Variants of a minibinder against an Enterobacterales fimbrial-type adhesion domain

The target is a fimbrial-type adhesion domain-containing protein from Enterobacterales.

Target sequence: MYFRRPFVGQTIIPSTQLVETYVAVSNGVSSVVPVSTVSMSGVVTVPQNCEISPQTVVVDFGDILSTSFRTKGMMPPGFTPHQKELTLACRNISSGVKVSLSFRGEVDSNMPAALRTSNSSIGVMIEDRFGDPISPHSGRLPVDFLYPSQSGSTRFSVYPINTTGQVPAAGVFTATATIQAEIE

Starting binder sequence: QKKKGKRLRTFTVRFRNKNGEELETPVPQEVDVDDEGNSAVIVIAARVRDEGDDNEFTLVEVVDYEEIEEQ

Co-folded model of the target and the binder:
């Protein structure tokens, strides 16, 4: 299996001679030392990866009255943020290597801490279990990682906000992002 | 300009009301092919309803285009 992603870990294979070549220089006498050798050396990069479960996280905010989006920067009154849990099964993560998650998606044009939705007045906030916002791209969701088992877990909260201060248009809105394992 | 190492995953999001009427919308998400083994996707959906509109819709299905096995 061949990976194109950057590898963090390295193993150096020292130069190892595989073949020696001799030549006959005269009258059936071969050289005392080889005229050429074949050696192998290189850096073997050990693949580091994390498989995230579930592979698709669905968040259904349900049916929301447009006028409940009352205030720029706020979710509807009485809205309960949706909590989600992810697990990671990783390979080849050395102690001292940090594992976290990022959310890669389009940023809201009015509020860059929010994920953009198909509704121009609504963005989506993502927060870690401590209530700290996870900005798209640059934010990192902490993972409770166990090195002996090479596994991790994390929780996050998701909720919609009004990004313009205006009552949003009616209709379906959607948002999406890639949840990316970040291996440092 | 070519997209190198990227592909488009398309999810279909379907809503239904109490009368059996359905709404369906595609949700495209660009993913980096090199990162697919280390990634997941979050799909968020909702319906905004105007005051006086009693026709409440709920999310009933999210289908990955490449994983459609419906009977």
């Amino acid at each position: 299996m061949y990976f194109r992603r950057p590898f963090v870990g390295q193993t150096i294979i020292p130069s190892t001679q595989l073949v020696e070549t001799y030549v006959a220089v005269s009258n059936g006498v071969s050289s005392v030392v080889p005229v050429s050798t074949v050696s192998m050396s290189g850096v073997v990069t050990v693949p580091q990866n994390c498989e995230i479960s579930p592979q698709t996280v669905v968040v259904d905010f349900g049916d929301i009255l447009s006028t409940s989006f009352r205030t720029k920067g706020m979710m509807p009154p009485g809205f309960t943020p949706h909590q989600k849990e992810l697990t990671l099964a990783c390979r080849n993560i050395s102690s001292g290597v940090k594992v976290s998650l990022s959310f890669r998606g389009e940023v809201d044009s009015n509020m860059p801490a929010a994920l953009r939705t198909s509704n121009s007045s609504i963005g989506v906030m993502i927060e870690d279990r401590f209530g700290d916002p996870i900005s798209p791209h640059s934010g990192r969701l902490p993972v409770d990682f166990l090195y002996p088992s090479q596994s991790g877990s994390t929780r996050f909260s998701v909720y919609p906000i009004n990004t313009t201060g205006q009552v949003p248009a009616a209709g379906v809105f959607t948002a999406t992002a890639t949840i990316q394992a970040e291996i440092e | 300009q070519k997209k190198k190492g990227k592909r488009l995953r398309t999810f279909t999001v379907r809503f239904r009301n109490k009368n059996g009427e359905e709404l369906e919308t595609p949700v495209p998400q660009e993913v980096d092919v090199d990162d697919e083994g280390n990634s997941a996707v979050i799909v968020i959906a909702a319906r905004v309803r105007d005051e006086g509109d009693d026709n409440e819709f709920t999310l009933v299905e999210v289908v990955d285009y490449e994983e459609i096995e419906e009977q």

All structures and binding outcomes described here are computed predictions, not measurements.

1. The N38L+S39A+R49Y variant alters three contacting residues of the binder. Asn38 hydrogen-bonds to target Cys50, Gln180 and Ala181, Ser39 lies against target Gln180, and Arg49 forms a salt bridge with target Asp63. The combination is predicted to diminish binding sharply, so the starting design remains the running best. No reliable pose emerges. Lost polar side-chain interactions may be responsible, but the changes cannot be separated.

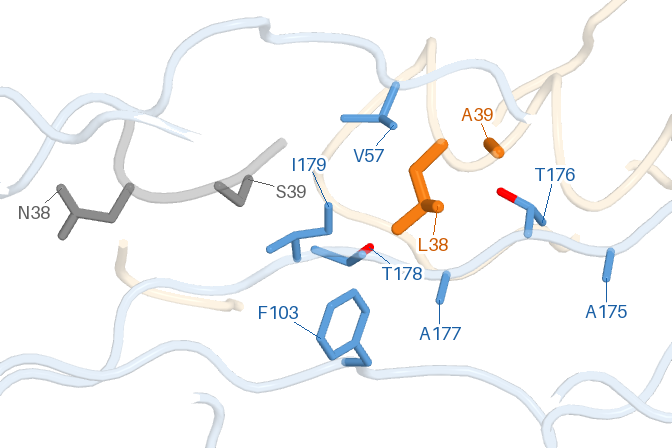
N38L+S39A, overlaid on the earlier pose near target Phe103 and Ala175 to Ile179, with old side chains gray, new ones orange and target residues blue. Here and below, any dashes link polar atoms that lie close in one sampled model; a bond that most other predictions lack is treated as absent in the text.

2. D34E+F57Y+E70V changes three loop positions. Asp34 grazes target Arg5, the Phe57 backbone hydrogen-bonds to target Asp63, and Glu70 has no stable contact. Predicted binding is essentially unchanged, and the variant is set aside. The longer Glu34 rests against Arg5, Tyr57 keeps the backbone bond and Val70 remains free, suggesting that these peripheral changes add little.

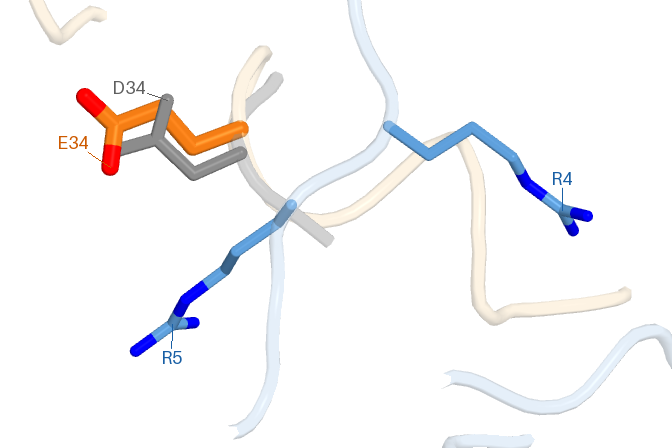
D34E beside target Arg4 and Arg5.

3. In A45G+D50T+E56K, the affected residues are Ala45, whose backbone in the third strand pairs with target Val59 and Phe61; Asp50, which hydrogen-bonds to target Ser66; and Glu56, which sits near the like-charged target Asp63. Modelled binding holds level, and the running best stands. Gly45 preserves the pairing, Thr50 loses the hydrogen bond, and Lys56 touches Asp63 without a salt bridge. Relief of repulsion may offset the lost bond.

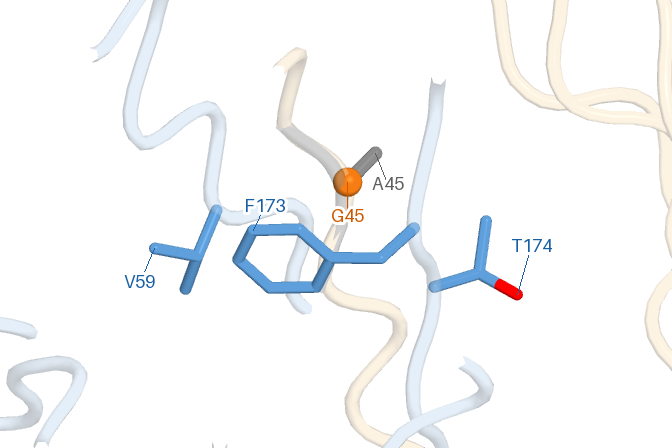
A45G with target Val59, Phe173 and Thr174.

4. V41N replaces a third-strand valine that bonds through its backbone to target Gln55 and Val57. The change has no appreciable effect on predicted binding and is not kept. Asn41 makes the same bonds, so this position probably contributes mainly through its main chain.

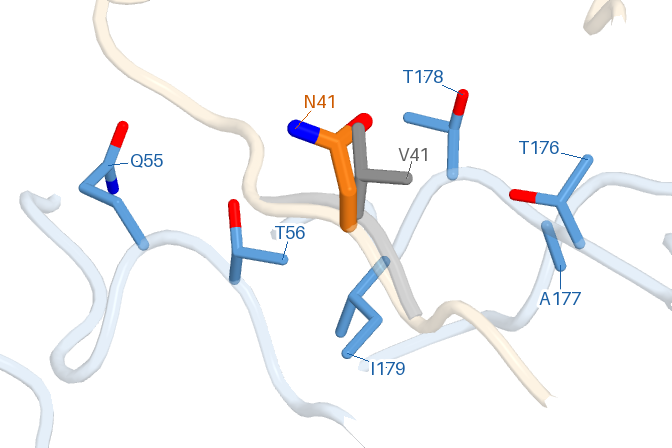
V41N near target Gln55, Thr56 and Thr176 to Ile179.

5. V27A shortens a second-strand side chain that rests on target Thr174 and Thr176. It is predicted to boost binding and becomes the running best. Ala27 makes no lasting contact, but binder Val13, Thr25 and Pro26 gain contacts with target Thr174, Val172 and Ser118, respectively. The smaller residue may let the surrounding strands settle more favorably against the target.

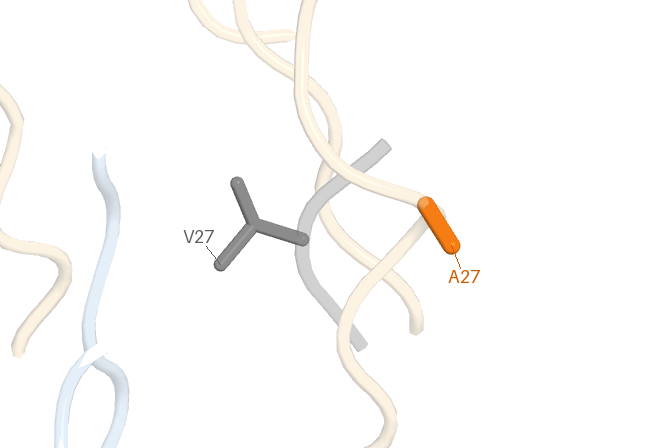
V27A, with the old binder overlaid on the new pose and no target residue close enough to be drawn.

6. L23M+L59R+V62A changes Leu23, which touches target Val172, and two fourth-strand residues, Leu59 and Val62, which lie against target Asp60 and Val58. These changes are predicted to diminish binding greatly and are discarded. Met23 loses its contact, Arg59 only brushes Asp60 despite its opposite charge, and Ala62 still reaches Val58. Binder Thr25 and Pro26 also lose contacts, which suggests a wider loosening.

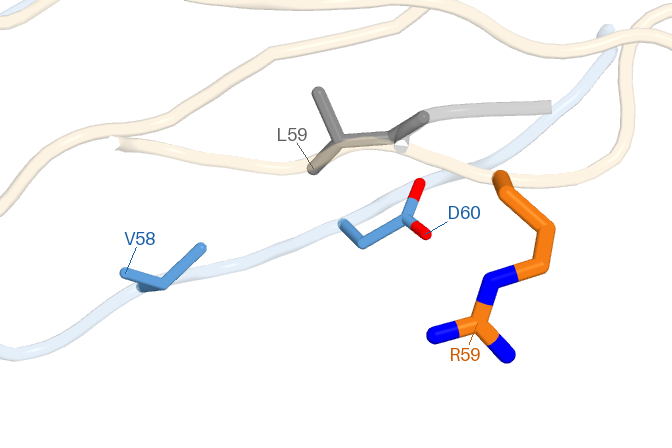
L59R beside target Val58 and Asp60.

7. K4A+F15Y+V43T involves Lys4, which grazes target Tyr2; Phe15, which covers target Val172; and Val43, which pairs with target Val57 and Val59 and touches Thr176. The variant is predicted to diminish binding and is dropped. Ala4 makes no stable contact, while Tyr15 adds a hydrogen bond to target Asp60. Thr43 keeps the pairing but loses Thr176. A polar residue may suit this position poorly, although its effect is not isolated.

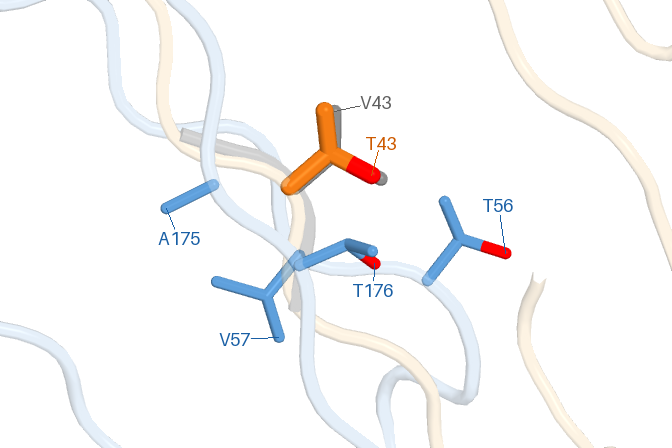
V43T with target Thr56, Val57, Ala175 and Thr176.

8. F57T replaces a loop aromatic that, in the running best, only skims target Asp63. This single change is predicted to diminish binding, and Phe57 stays. Thr57 hydrogen-bonds to Asp63 through both backbone and side chain, while binder Arg49 loses its salt bridge to that residue. The threonine may compete for the carboxylate, or the loop may need an aromatic ring for support.

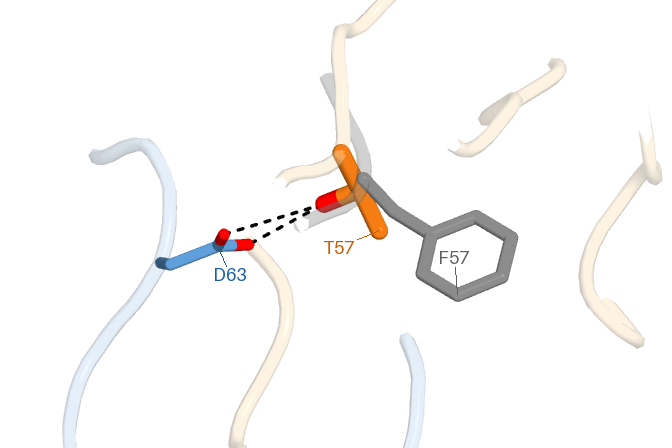
F57T beside target Asp63.

9. P26I replaces a second-strand proline that lies against target Ser118, Val172, Phe173 and Thr174. Predicted binding stays about the same, so the proline is retained. Ile26 only grazes Thr174. Binder Ala27, Pro28 and Gln29 gain contacts while Val31 and Asp32 lose theirs, consistent with a strand that can sit in different ways at little cost.

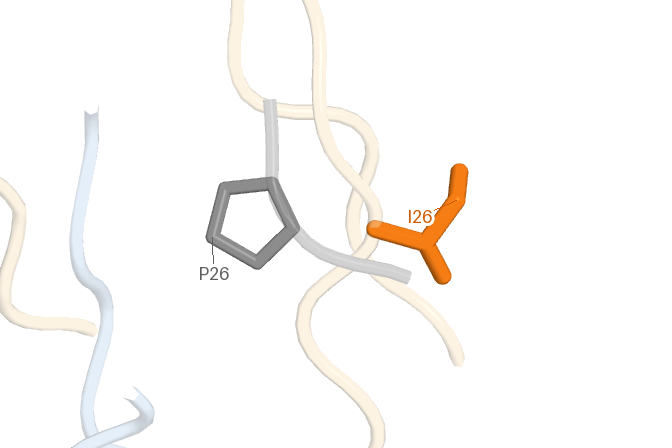
P26I, with the old binder overlaid on the new pose and no target residue near enough to appear.

10. D32H+I42V+L59W changes Asp32, whose backbone bonds to target Thr178; Ile42, which sits among target Val57, Val59, Phe156, Ala177 and Ile179; and Leu59, beside target Asp60. The result is a steep drop in predicted binding, and the variant is rejected. His32 loses its contact and Trp59 scarcely reaches Asp60. Val42 keeps its backbone pairing but lies against only target Phe103 and Ile179. An underfilled hydrophobic pocket is one plausible cause.

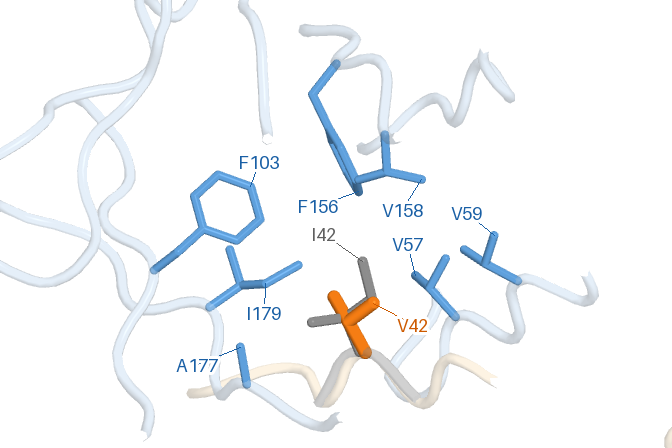
I42V among target Val57, Val59, Phe103, Phe156, Val158, Ala177 and Ile179.

11. Q29V+G37E+A46G alters Gln29, which rests on target Thr176; Gly37, loosely adjacent to target Cys50 and its neighbors; and Ala46, which touches target Phe61 and Phe173. Together the changes are predicted to boost binding, and all three join V27A in the running best. Val29 contacts target Thr176 and Ala177, Glu37 remains marginal, and Gly46 keeps only the backbone pairing with Phe173. Binder Pro28 gains a backbone bond to Thr176, and Asp35 a salt bridge to target Arg104. Valine's preference for strands may help, but no single change can be credited.

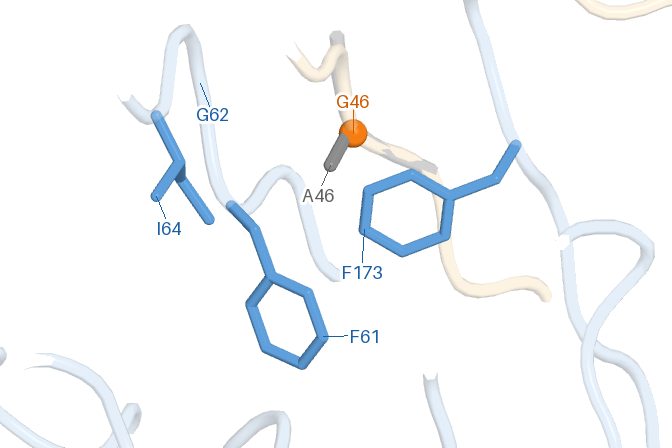
A46G with target Phe61, Gly62, Ile64 and Phe173.

12. I44V trims a third-strand residue enclosed by target Val59, Phe61, Val124, Val158 and Ala175. Computed binding barely moves, and Ile44 is kept. Val44 loses only the Val158 contact, so this pocket appears to tolerate a slightly smaller hydrophobic side chain.

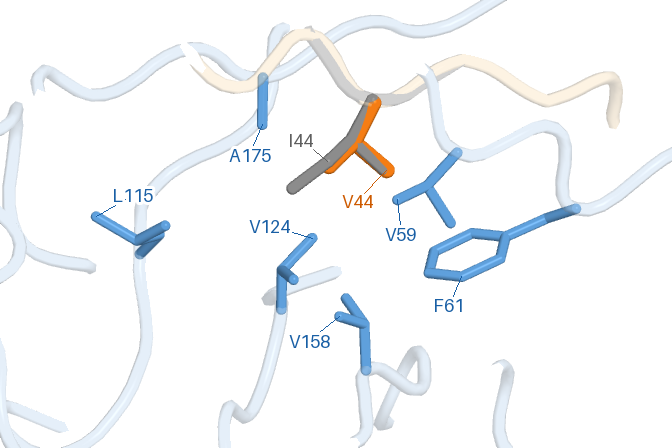
I44V among target Val59, Phe61, Leu115, Val124, Val158 and Ala175.

13. A27K+E56A+L59F changes Ala27, now resting on target Thr174, along with Glu56 near target Asp63 and Leu59 against target Asp60. The set is predicted to diminish binding severely and is not carried forward. Lys27 has no stable contact, and Ala56 and Phe59 barely reach their former partners. The bonds recently gained by binder Pro28 and Asp35 disappear. A long side chain at position 27 may unseat the second strand, though losing Leu59 could also contribute.

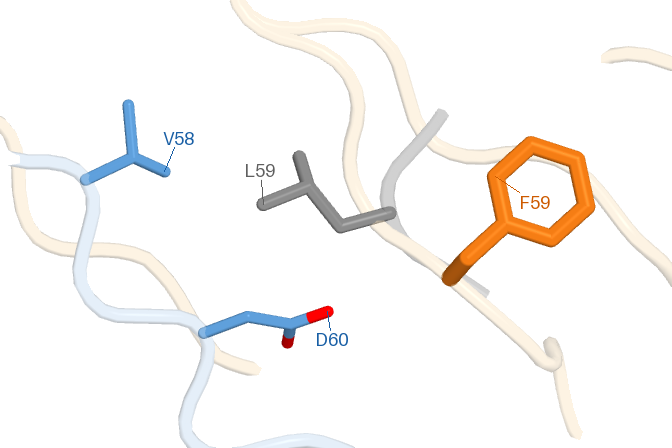
L59F beside target Val58 and Asp60.

14. E56P removes the binder's negative charge next to target Asp63. Binding is predicted to be largely unaffected, and the running best is unchanged. Pro56 hardly touches Asp63. Binder Arg49 gains a backbone bond to target Ser66, while Asp35 loses its salt bridge. As with the earlier variant containing E56K, removing the like charge brings no net gain, suggesting that the repulsion is minor.

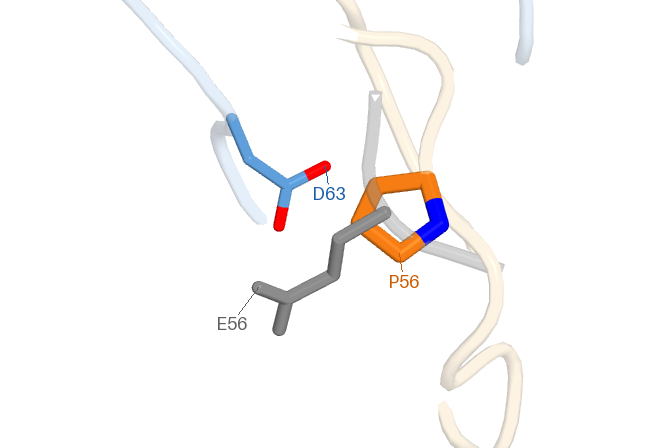
E56P beside target Asp63.

15. V43L+I44V+F57T changes Val43, against target Thr176; Ile44, in its hydrophobic pocket; and Phe57, whose backbone bonds to target Asp63. A large loss of binding is predicted, and the variant is discarded. Leu43 loses Thr176, Val44 loses packing against target Val158 and Ala175, and Thr57 again hydrogen-bonds to Asp63. Binder Val13, Ala27 and Pro28 also lose contacts. F57T was unfavorable alone and I44V neutral, so V43L or the combination may explain the deeper decline.

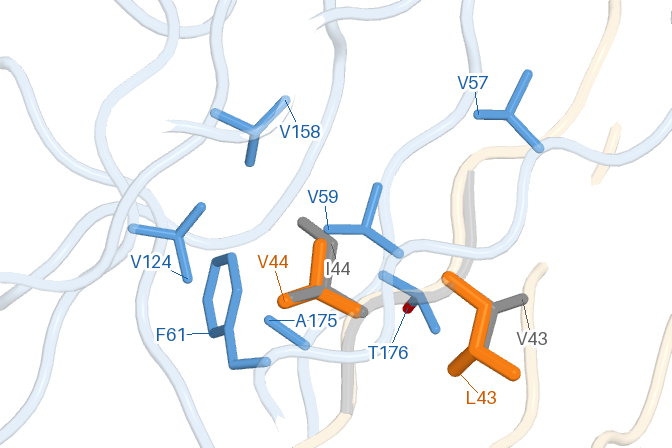
V43L+I44V with target Val57, Val59, Phe61, Val124, Val158, Ala175 and Thr176.

The best design overall is variant 11, which carries V27A+Q29V+G37E+A46G and is predicted to bind far better than the starting design, with a confidently modelled interface.

Final binder sequence: QKKKGKRLRTFTVRFRNKNGEELETPAPVEVDVDDEENSAVIVIAGRVRDEGDDNEFTLVEVVDYEEIEEQ

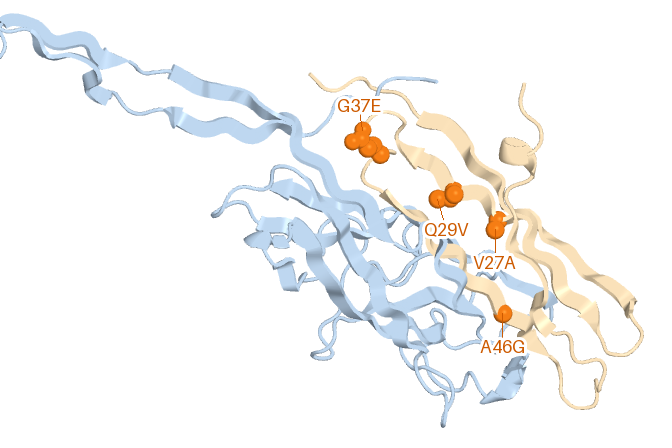
The final complex, with the target pale blue, the binder pale orange and side chains that differ from the start shown as orange spheres.

The predictions favor a binder whose residues 38 to 49 run between two target segments, Gln55 to Ser66 and Gly171 to Ala181, and hydrogen-bond to both through the backbone. Hydrophobic side chains at binder positions 40, 42, 44 and 48 line this groove. Isoleucine is the safer choice at 42, whereas 44 also accepts valine. Position 41 tolerates asparagine, and 46 can be glycine. Polar contacts flank the groove, with binder Asp35 meeting target Arg104, Asn38 meeting Cys50, and Arg47 meeting Asp63. Along target Thr174 to Ala177, the predictions favor alanine at binder position 27 and accommodate valine at 29.

They disfavor threonine in place of binder Phe57, despite its extra hydrogen bond, and show no benefit from removing the charge at 56. Replacing binder Asn38, Val43, Arg49 or Leu59, or placing lysine at 27, also warrants caution, although these changes appear only in combinations predicted to diminish binding.